How can a small helical protein cover a surface where aromatic and aliphatic side chains lie among acidic ones? Burying the first kind is generally favorable, while burying a carboxylate without a partner is costly. That is the problem posed by this site on a bacterial DUF4265 domain-containing protein.

Target sequence: MNSKMVKVKFSDAEGNVETLWAEALGNDLYRLCNSPFYAYGISWQDVIEARCEQENEFPEFIRIVQKSGNRTLRILLDPPADMAQESQEILDELVEMGCDYEGFNPAYLCVNVPAEVELELICDYLTEMECSWEHADPSYFQLYPKVLH

Starting minibinder, three helices and a tail: MRNYFKEFAEALLALVKYKDDPEKFGEIIDELIEIVKEKFGDDDERAKRLVKSFVEAVKENGDFSKYKKK

Modelled complex:
Amino acid sequence: MNSKMVKVKFSDAEGNVETLWAEALGNDLYRLCNSPFYAYGISWQDVIEARCEQENEFPEFIRIVQKSGNRTLRILLDPPADMAQESQEILDELVEMGCDYEGFNPAYLCVNVPAEVELELICDYLTEMECSWEHADPSYFQLYPKVLH
Amino acid sequence: MRNYFKEFAEALLALVKYKDDPEKFGEIIDELIEIVKEKFGDDDERAKRLVKSFVEAVKENGDFSKYKKK
């Protein structure tokens, strides 16, 4: 089956919309080709179900069908990586530890944490470097549900 | 913890949505500067410099995935 790249929409209850590139797998299934900057609980290579609500619009996310095993962290680098070597060195070290990244710009980035990489070690590193970061997938709420109650 | 990142990302999505509306665009820039100063601890100069990087990215790209290591 030939795959084709499309955009898929992720909306929240407040009307915020993020689109991600995805590979169409057929039968309303898509494999995500981006890491999200806003959506929680979603990671690179997850397989999702989505459908078009209106003709000629991007399909809208319905549900996760299969998790890839990748996890997602978000970081804010100040100074941005293109303005400070110590910021770029954080990104280089994340790659050395087995992660990947893509950014909105050189300051705000998603870190992809593959299944074989220990998530806790990455989080400890970011904390040690005093980096601003958050859990995106699993979200903080998913990781620590009793703390939030 | 994540409230600041959520607020920041919502402001960025709004910045993209209203890039052709100068009054709203300017209001969102002020909001971003405020978030960076109060929630992430930057002084005024650092916050403005950081937000400028986001404004430039919005004006150059229609895509959120600009900065990537292969």

All structures and binding outcomes here are computer predictions, not measurements. Each candidate makes replacements in the template, the best binder so far, and is ranked against it.

What does E10Y+K66Y+Y67S+K69L do? Binder Glu10 hydrogen-bonds to target Tyr38, Lys66 and Tyr67 pair with the backbone of target Gly103, and Lys69 touches target Tyr101.

Prediction: It ranks worse. Leu69 reaches target Pro106, but both backbone pairings disappear, which may loosen the tail.

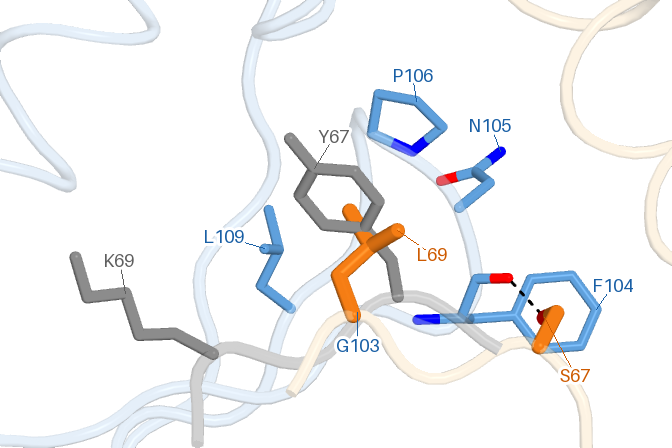
Y67S and K69L near target Gly103 and Pro106, with old side chains gray, new ones orange and target residues blue. These views use one predicted model apiece and draw its polar contacts as dashes; some don't hold up in repeat predictions, and the text doesn't count them.

What about F54T+Y67L? Binder Phe54 lies against target Leu76, Phe104 and Tyr108, and Tyr67 against target Pro106 and Leu109.

Prediction: This candidate ranks far worse. Thr54 hydrogen-bonds to target Asn105 and Leu67 only grazes the surface, so the combined loss of packing is a likely cause.

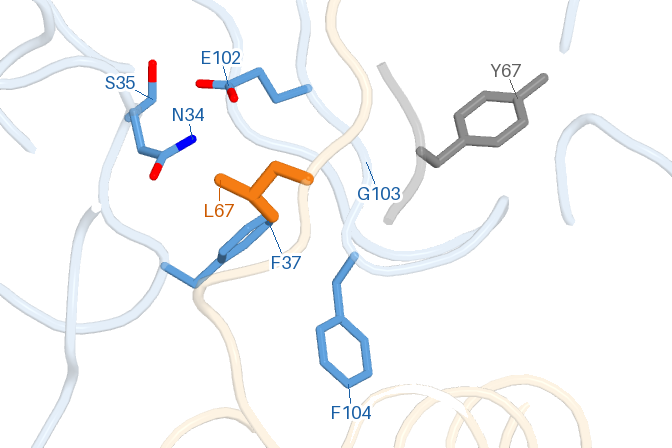
Y67L near target Asn34, Glu102 and Gly103.

How does L13D+D42Y fare, given that binder Leu13 touches target Tyr38 and Asp42 sits near the like-charged target Asp78?

Prediction: Far worse, and the binder cannot be placed reliably. A carboxylate may suit the Tyr38 ring poorly, but there are no dependable contacts to confirm it.

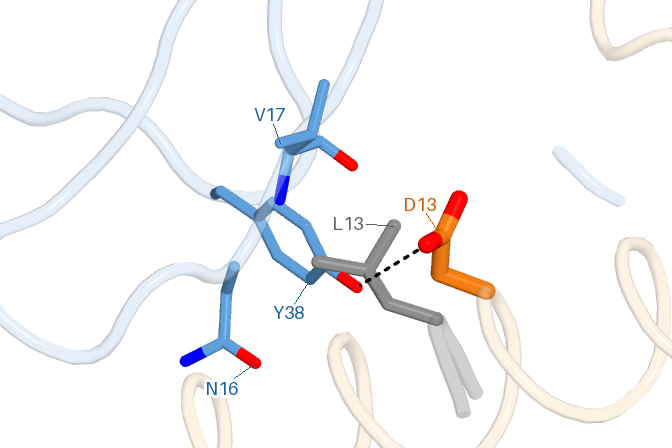
L13D with target Asn16, Val17 and Tyr38.

What follows from A57S+K70R? Binder Ala57 rests on target Phe104, and the terminal Lys70 has no lasting partner.

Prediction: The pair ranks better and becomes the template. Ser57 makes little contact, while Arg70 lies on target Trp44, hydrogen-bonds to Ser35 and forms salt bridges with Asp100 and Glu102. Its flat, charged group plausibly suits this aromatic and acidic patch.

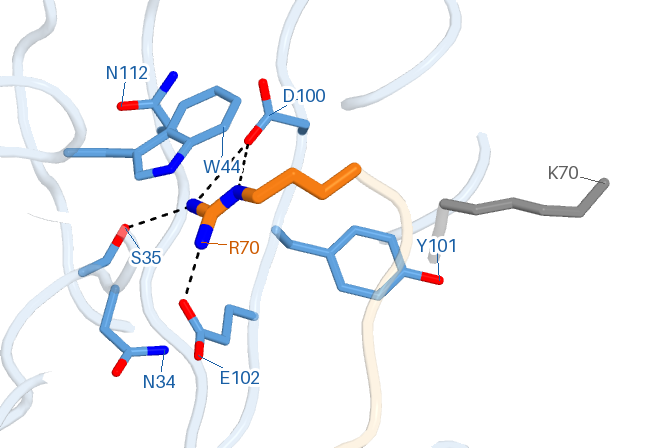
K70R with target Ser35, Trp44, Asp100 and Glu102.

And K68G+R70K, where both old binder residues touch target Glu102?

Prediction: The ranking is worse. Gly68 only brushes target Tyr101, and Lys70 keeps target Trp44 without the salt bridges, suggesting that charge alone is insufficient.

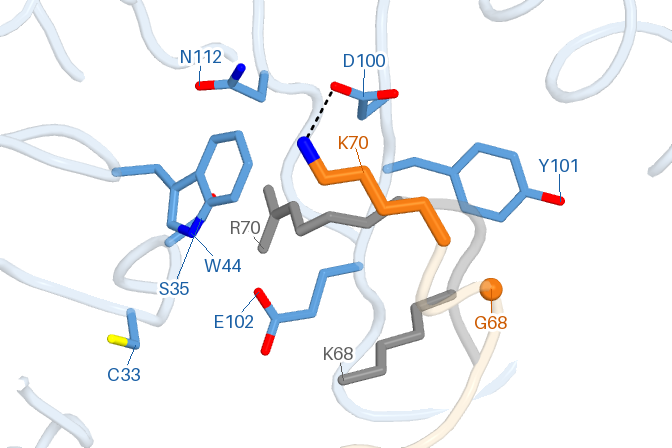
R70K and K68G near target Trp44, Tyr101 and Glu102.

Where does K6L+D42K+R46Q+R70F land? Binder Lys6, Arg46 and Arg70 pair with target Glu14, Asp78 and Asp100 respectively, and Asp42 also lies near Asp78.

Prediction: It ranks worse. Lys42 takes over the bridge to target Asp78 and Phe70 moves to target Pro106, apparently too little return for the lost ion pairs.

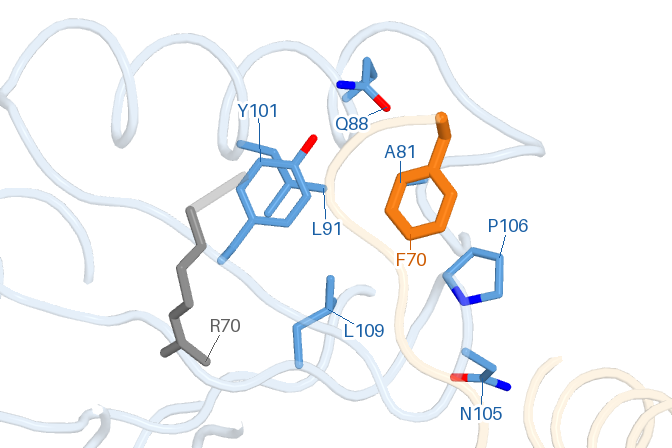
R70F among target Ala81, Leu91, Pro106 and Leu109.

What happens with K39M+S53I? Binder Lys39, on helix 2, has no regular contact, and Ser53, on helix 3, skims target Pro80.

Prediction: This ranks better, and both replacements carry forward. Met39 meets target Leu76 and Ile53 rests on Pro80, probably extending the nonpolar interface.

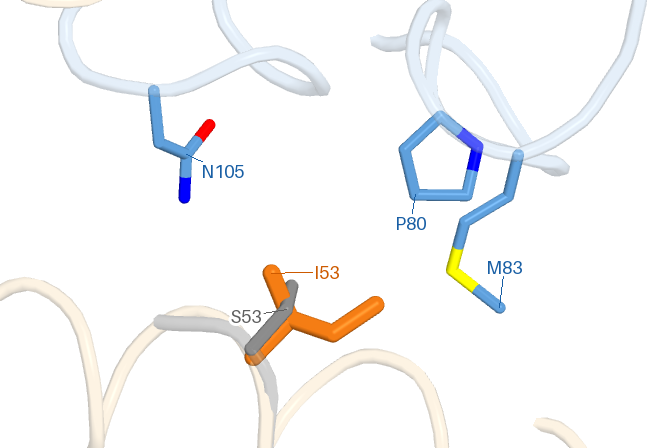
S53I beside target Pro80, Met83 and Asn105.

How about F40V+R46K+I53Q+R70N? Binder Phe40 covers target Leu76 and Ser132, while the other three engage target Asp78, Pro80 and the Trp44 patch, respectively.

Prediction: The candidate ranks far worse. Lys46 and Gln53 keep their partners, but Val40 leaves Leu76 and Asn70 holds nothing, losses that may explain the fall.

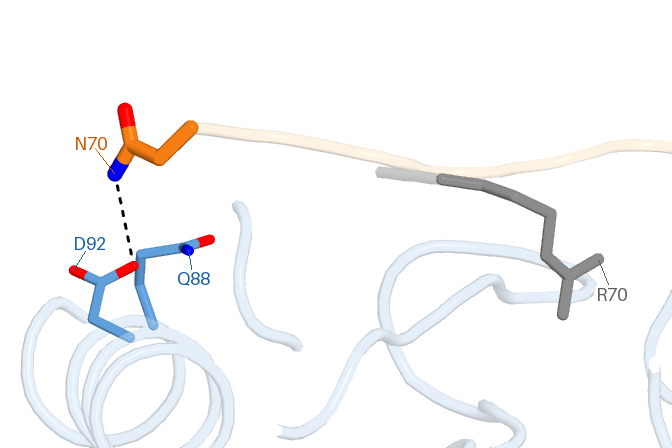
R70N with target Gln88 and Asp92.

What of F40G+R70K, which changes the binder's ring on target Leu76 and its arginine on target Trp44?

Prediction: Worse than the template. Neither new residue keeps a partner, and binder Lys69 loses its backbone bond to target Tyr101, so both regions probably suffer.

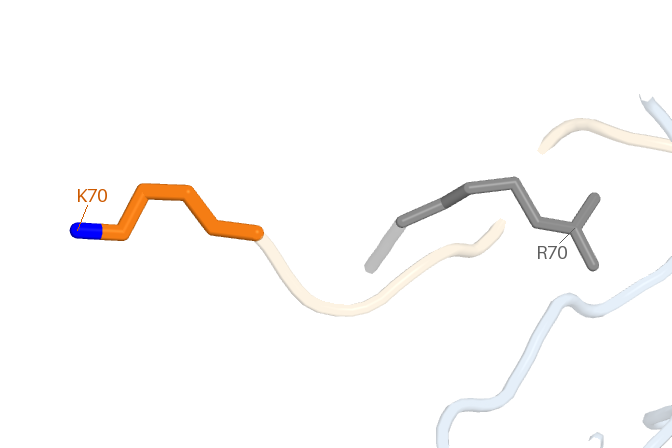
R70K, with no target residue near enough to draw.

What does F5H+F54L bring? Binder Phe5, on helix 1, nestles among target Arg74, Leu76, Tyr108 and Trp133, and Phe54 shares Leu76 and Tyr108.

Prediction: It ranks worse. His5 hydrogen-bonds to target Ser132 and Trp133, but neither new residue covers Leu76 or Tyr108, seemingly a poor exchange.

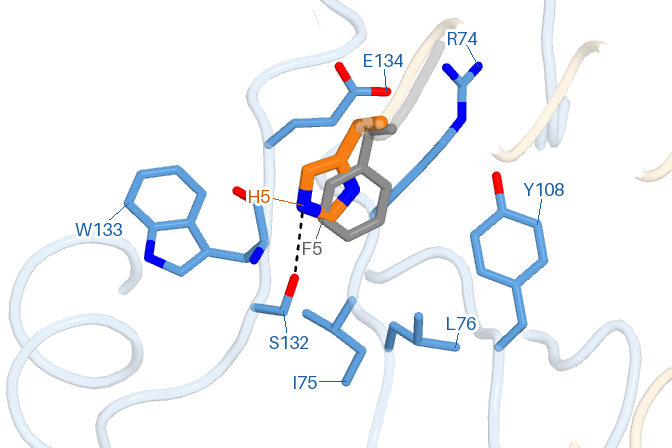
F5H with target Leu76, Tyr108, Ser132 and Trp133.

How does A9F+K69Y compare? Binder Ala9 touches target Tyr38, and Lys69 lies along target Val95 and Tyr101.

Prediction: The pair ranks worse, although Phe9 adds target Phe37 and Tyr108 and Tyr69 reaches target Pro106. Binder Phe8 and Leu12 lose Tyr108, so the new contacts may simply displace old ones.

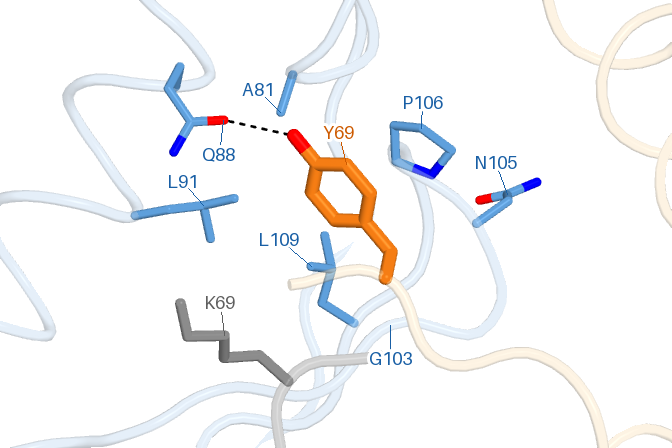
K69Y near target Ala81, Gln88 and Pro106.

And F5W+R70K, altering the binder's contacts with the target's Leu76 pocket and Trp44 patch?

Prediction: This ranks worse. Trp5 keeps the phenylalanine's neighbors, whereas Lys70 disengages. The lost salt bridges are a plausible cause, though a cost from the larger ring cannot be excluded.

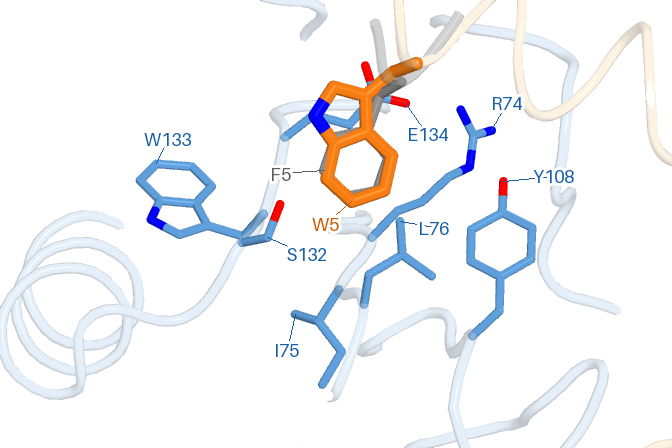
F5W among target Arg74, Leu76, Tyr108 and Trp133.

What comes of F54N+N61Y+D63E+Y67F? Binder Phe54 touches target Phe104 and its neighbors, Asn61 and Asp63 make little or no contact, and Tyr67 hydrogen-bonds to target Gln88.

Prediction: It ranks better and becomes the template, in a shifted pose. Asn54 hydrogen-bonds to target Asn105, Tyr61 covers target Phe104, Glu63 pairs with target Lys7 and Thr19, and Phe67 moves to target Met5 and Trp21. The gain may come from the whole rearrangement, and no single replacement can claim it.

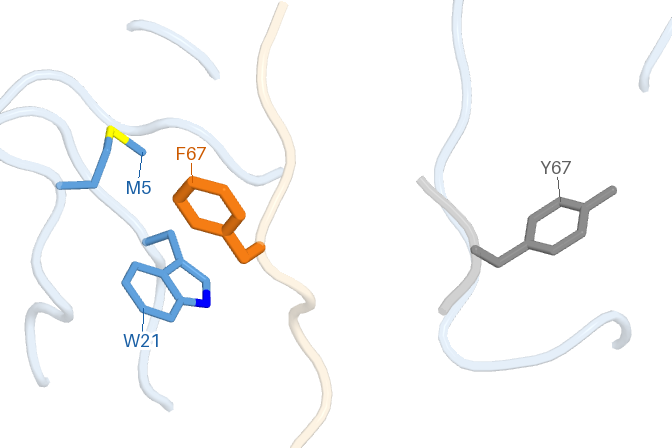
Y67F beside target Met5 and Trp21.

What would R49D+F67Q do? Binder Arg49 forms a salt bridge with target Asp78, and Phe67 sits on target Met5 and Trp21.

Prediction: The ranking is far worse. Asp49 loses contact and Gln67 scarcely reaches Trp21, consistent with charge repulsion and lost nonpolar packing.

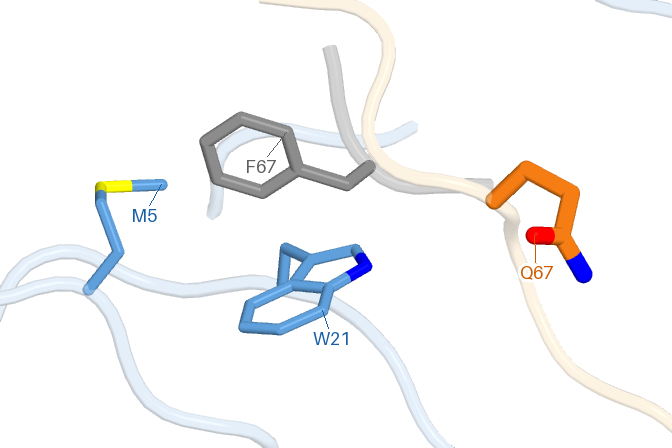
F67Q with target Met5 and Trp21.

Where does I53V+S57A stand? Binder Ile53 spans target Pro80, Asn105 and Pro106, and Ser57 hydrogen-bonds to Asn105.

Prediction: It ranks about the same, and the template stays. Both smaller residues still touch Asn105, so the proline contacts and hydrogen bond seem dispensable in this pose.

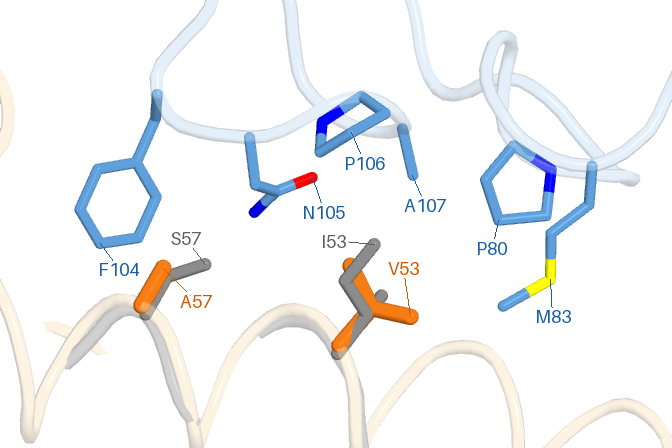
I53V and S57A near target Pro80, Phe104 and Asn105.

What do two hydroxyls do in F64Y+F67Y? Binder Phe64 lies among target Glu18, Phe37, Phe104 and Tyr108, with Phe67 on target Trp21.

Prediction: The candidate ranks far worse. Tyr64 moves to Trp21, Tyr67 returns to target Gln88, and binder Glu63 loses its partners. Perhaps the hydroxyls favor a tail arrangement that abandons the aromatic cluster.

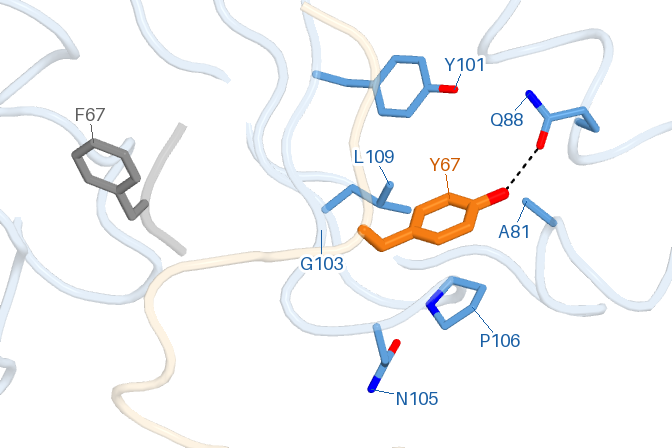
F67Y near target Gln88, Gly103 and Pro106.

And F64Y+K68Y, with binder Phe64 in that cluster and Lys68 paired with target Glu102?

Prediction: Far worse as well. Tyr68 settles by target Gln88 and Pro106, Tyr64 moves to target Asn34, and binder Tyr61 leaves target Phe104. Uncovering the cluster again seems costly.

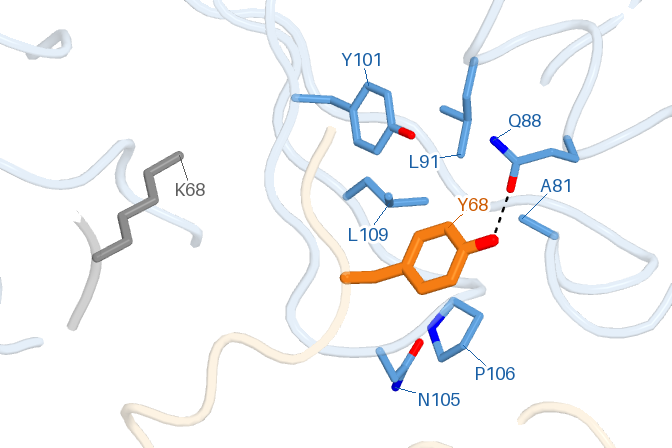
K68Y among target Gln88, Leu91 and Pro106.

How does A9Y+F64H fare, changing the binder's contacts with target Tyr38 and the same cluster?

Prediction: It ranks far worse. Tyr9 reaches target Phe37 and Tyr108, but His64 finds no stable partner. The bulkier residue 9 may compete for space that a polar histidine holds poorly.

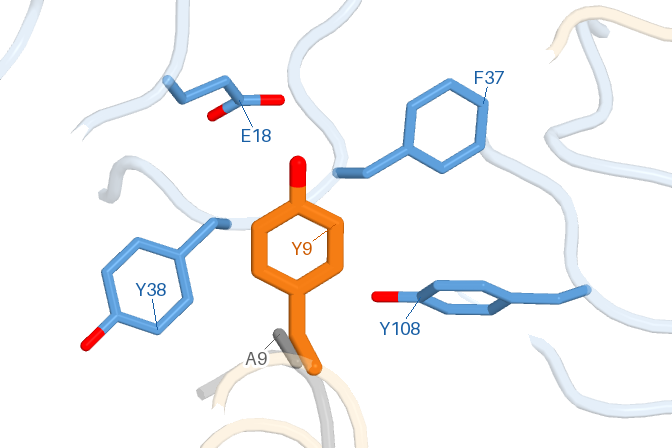
A9Y with target Glu18, Phe37, Tyr38 and Tyr108.

What about F5T+L50K, where binder Phe5 fills the pocket by target Leu76 and Leu50 touches target Asp78?

Prediction: This ranks far worse, with no trustworthy placement of the binder. An underfilled pocket is a reasonable guess, but contacts cannot settle it.

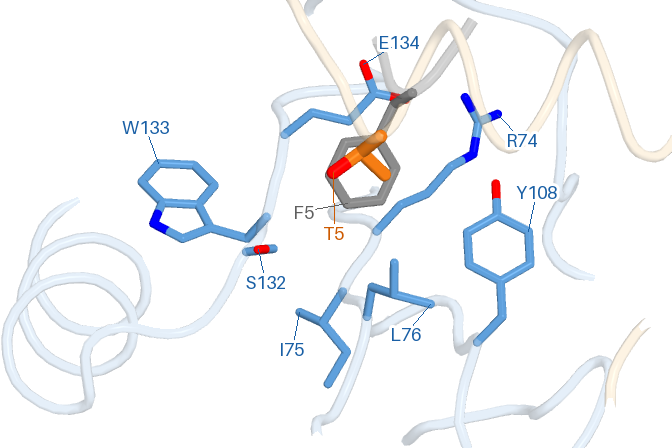
F5T with target Leu76, Tyr108 and Trp133.

The best design overall carries K39M+S53I+F54N+A57S+N61Y+D63E+Y67F+K70R. It ranks far better than the start, and its interface is predicted with confidence.

Final sequence: MRNYFKEFAEALLALVKYKDDPEKFGEIIDELIEIVKEMFGDDDERAKRLVKINVESVKEYGEFSKFKKR

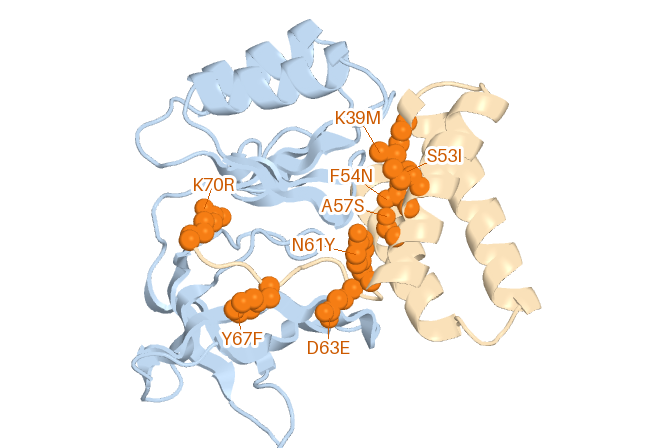
The final complex, with the target pale blue, the binder pale orange and side chains that differ from the start as orange spheres.

So what does this target want? The predictions favor phenylalanine at binder position 5, in the pocket by target Leu76 and Trp133, at 64, among target Phe37, Phe104 and Tyr108, and at 67, on target Met5 and Trp21. Binder Met39 and Phe40 add nonpolar cover for Leu76, and binder Tyr61 does so for Phe104.

Around that core they favor matched polar groups: binder Arg46 and Arg49 at target Asp78, Asn54 at target Asn105, Glu63 at target Lys7, and Lys68 at target Glu102. Binder positions 53 and 57 tolerate smaller residues. Arg70 appears useful before the pose shifts, but is absent from the final interface.

The predictions disfavor small or more polar substitutes for binder phenylalanines 5, 40, 64 and 67, acids at 13 or 49, and large rings at 9. Because the replacements always come in groups, each of these preferences remains an inference.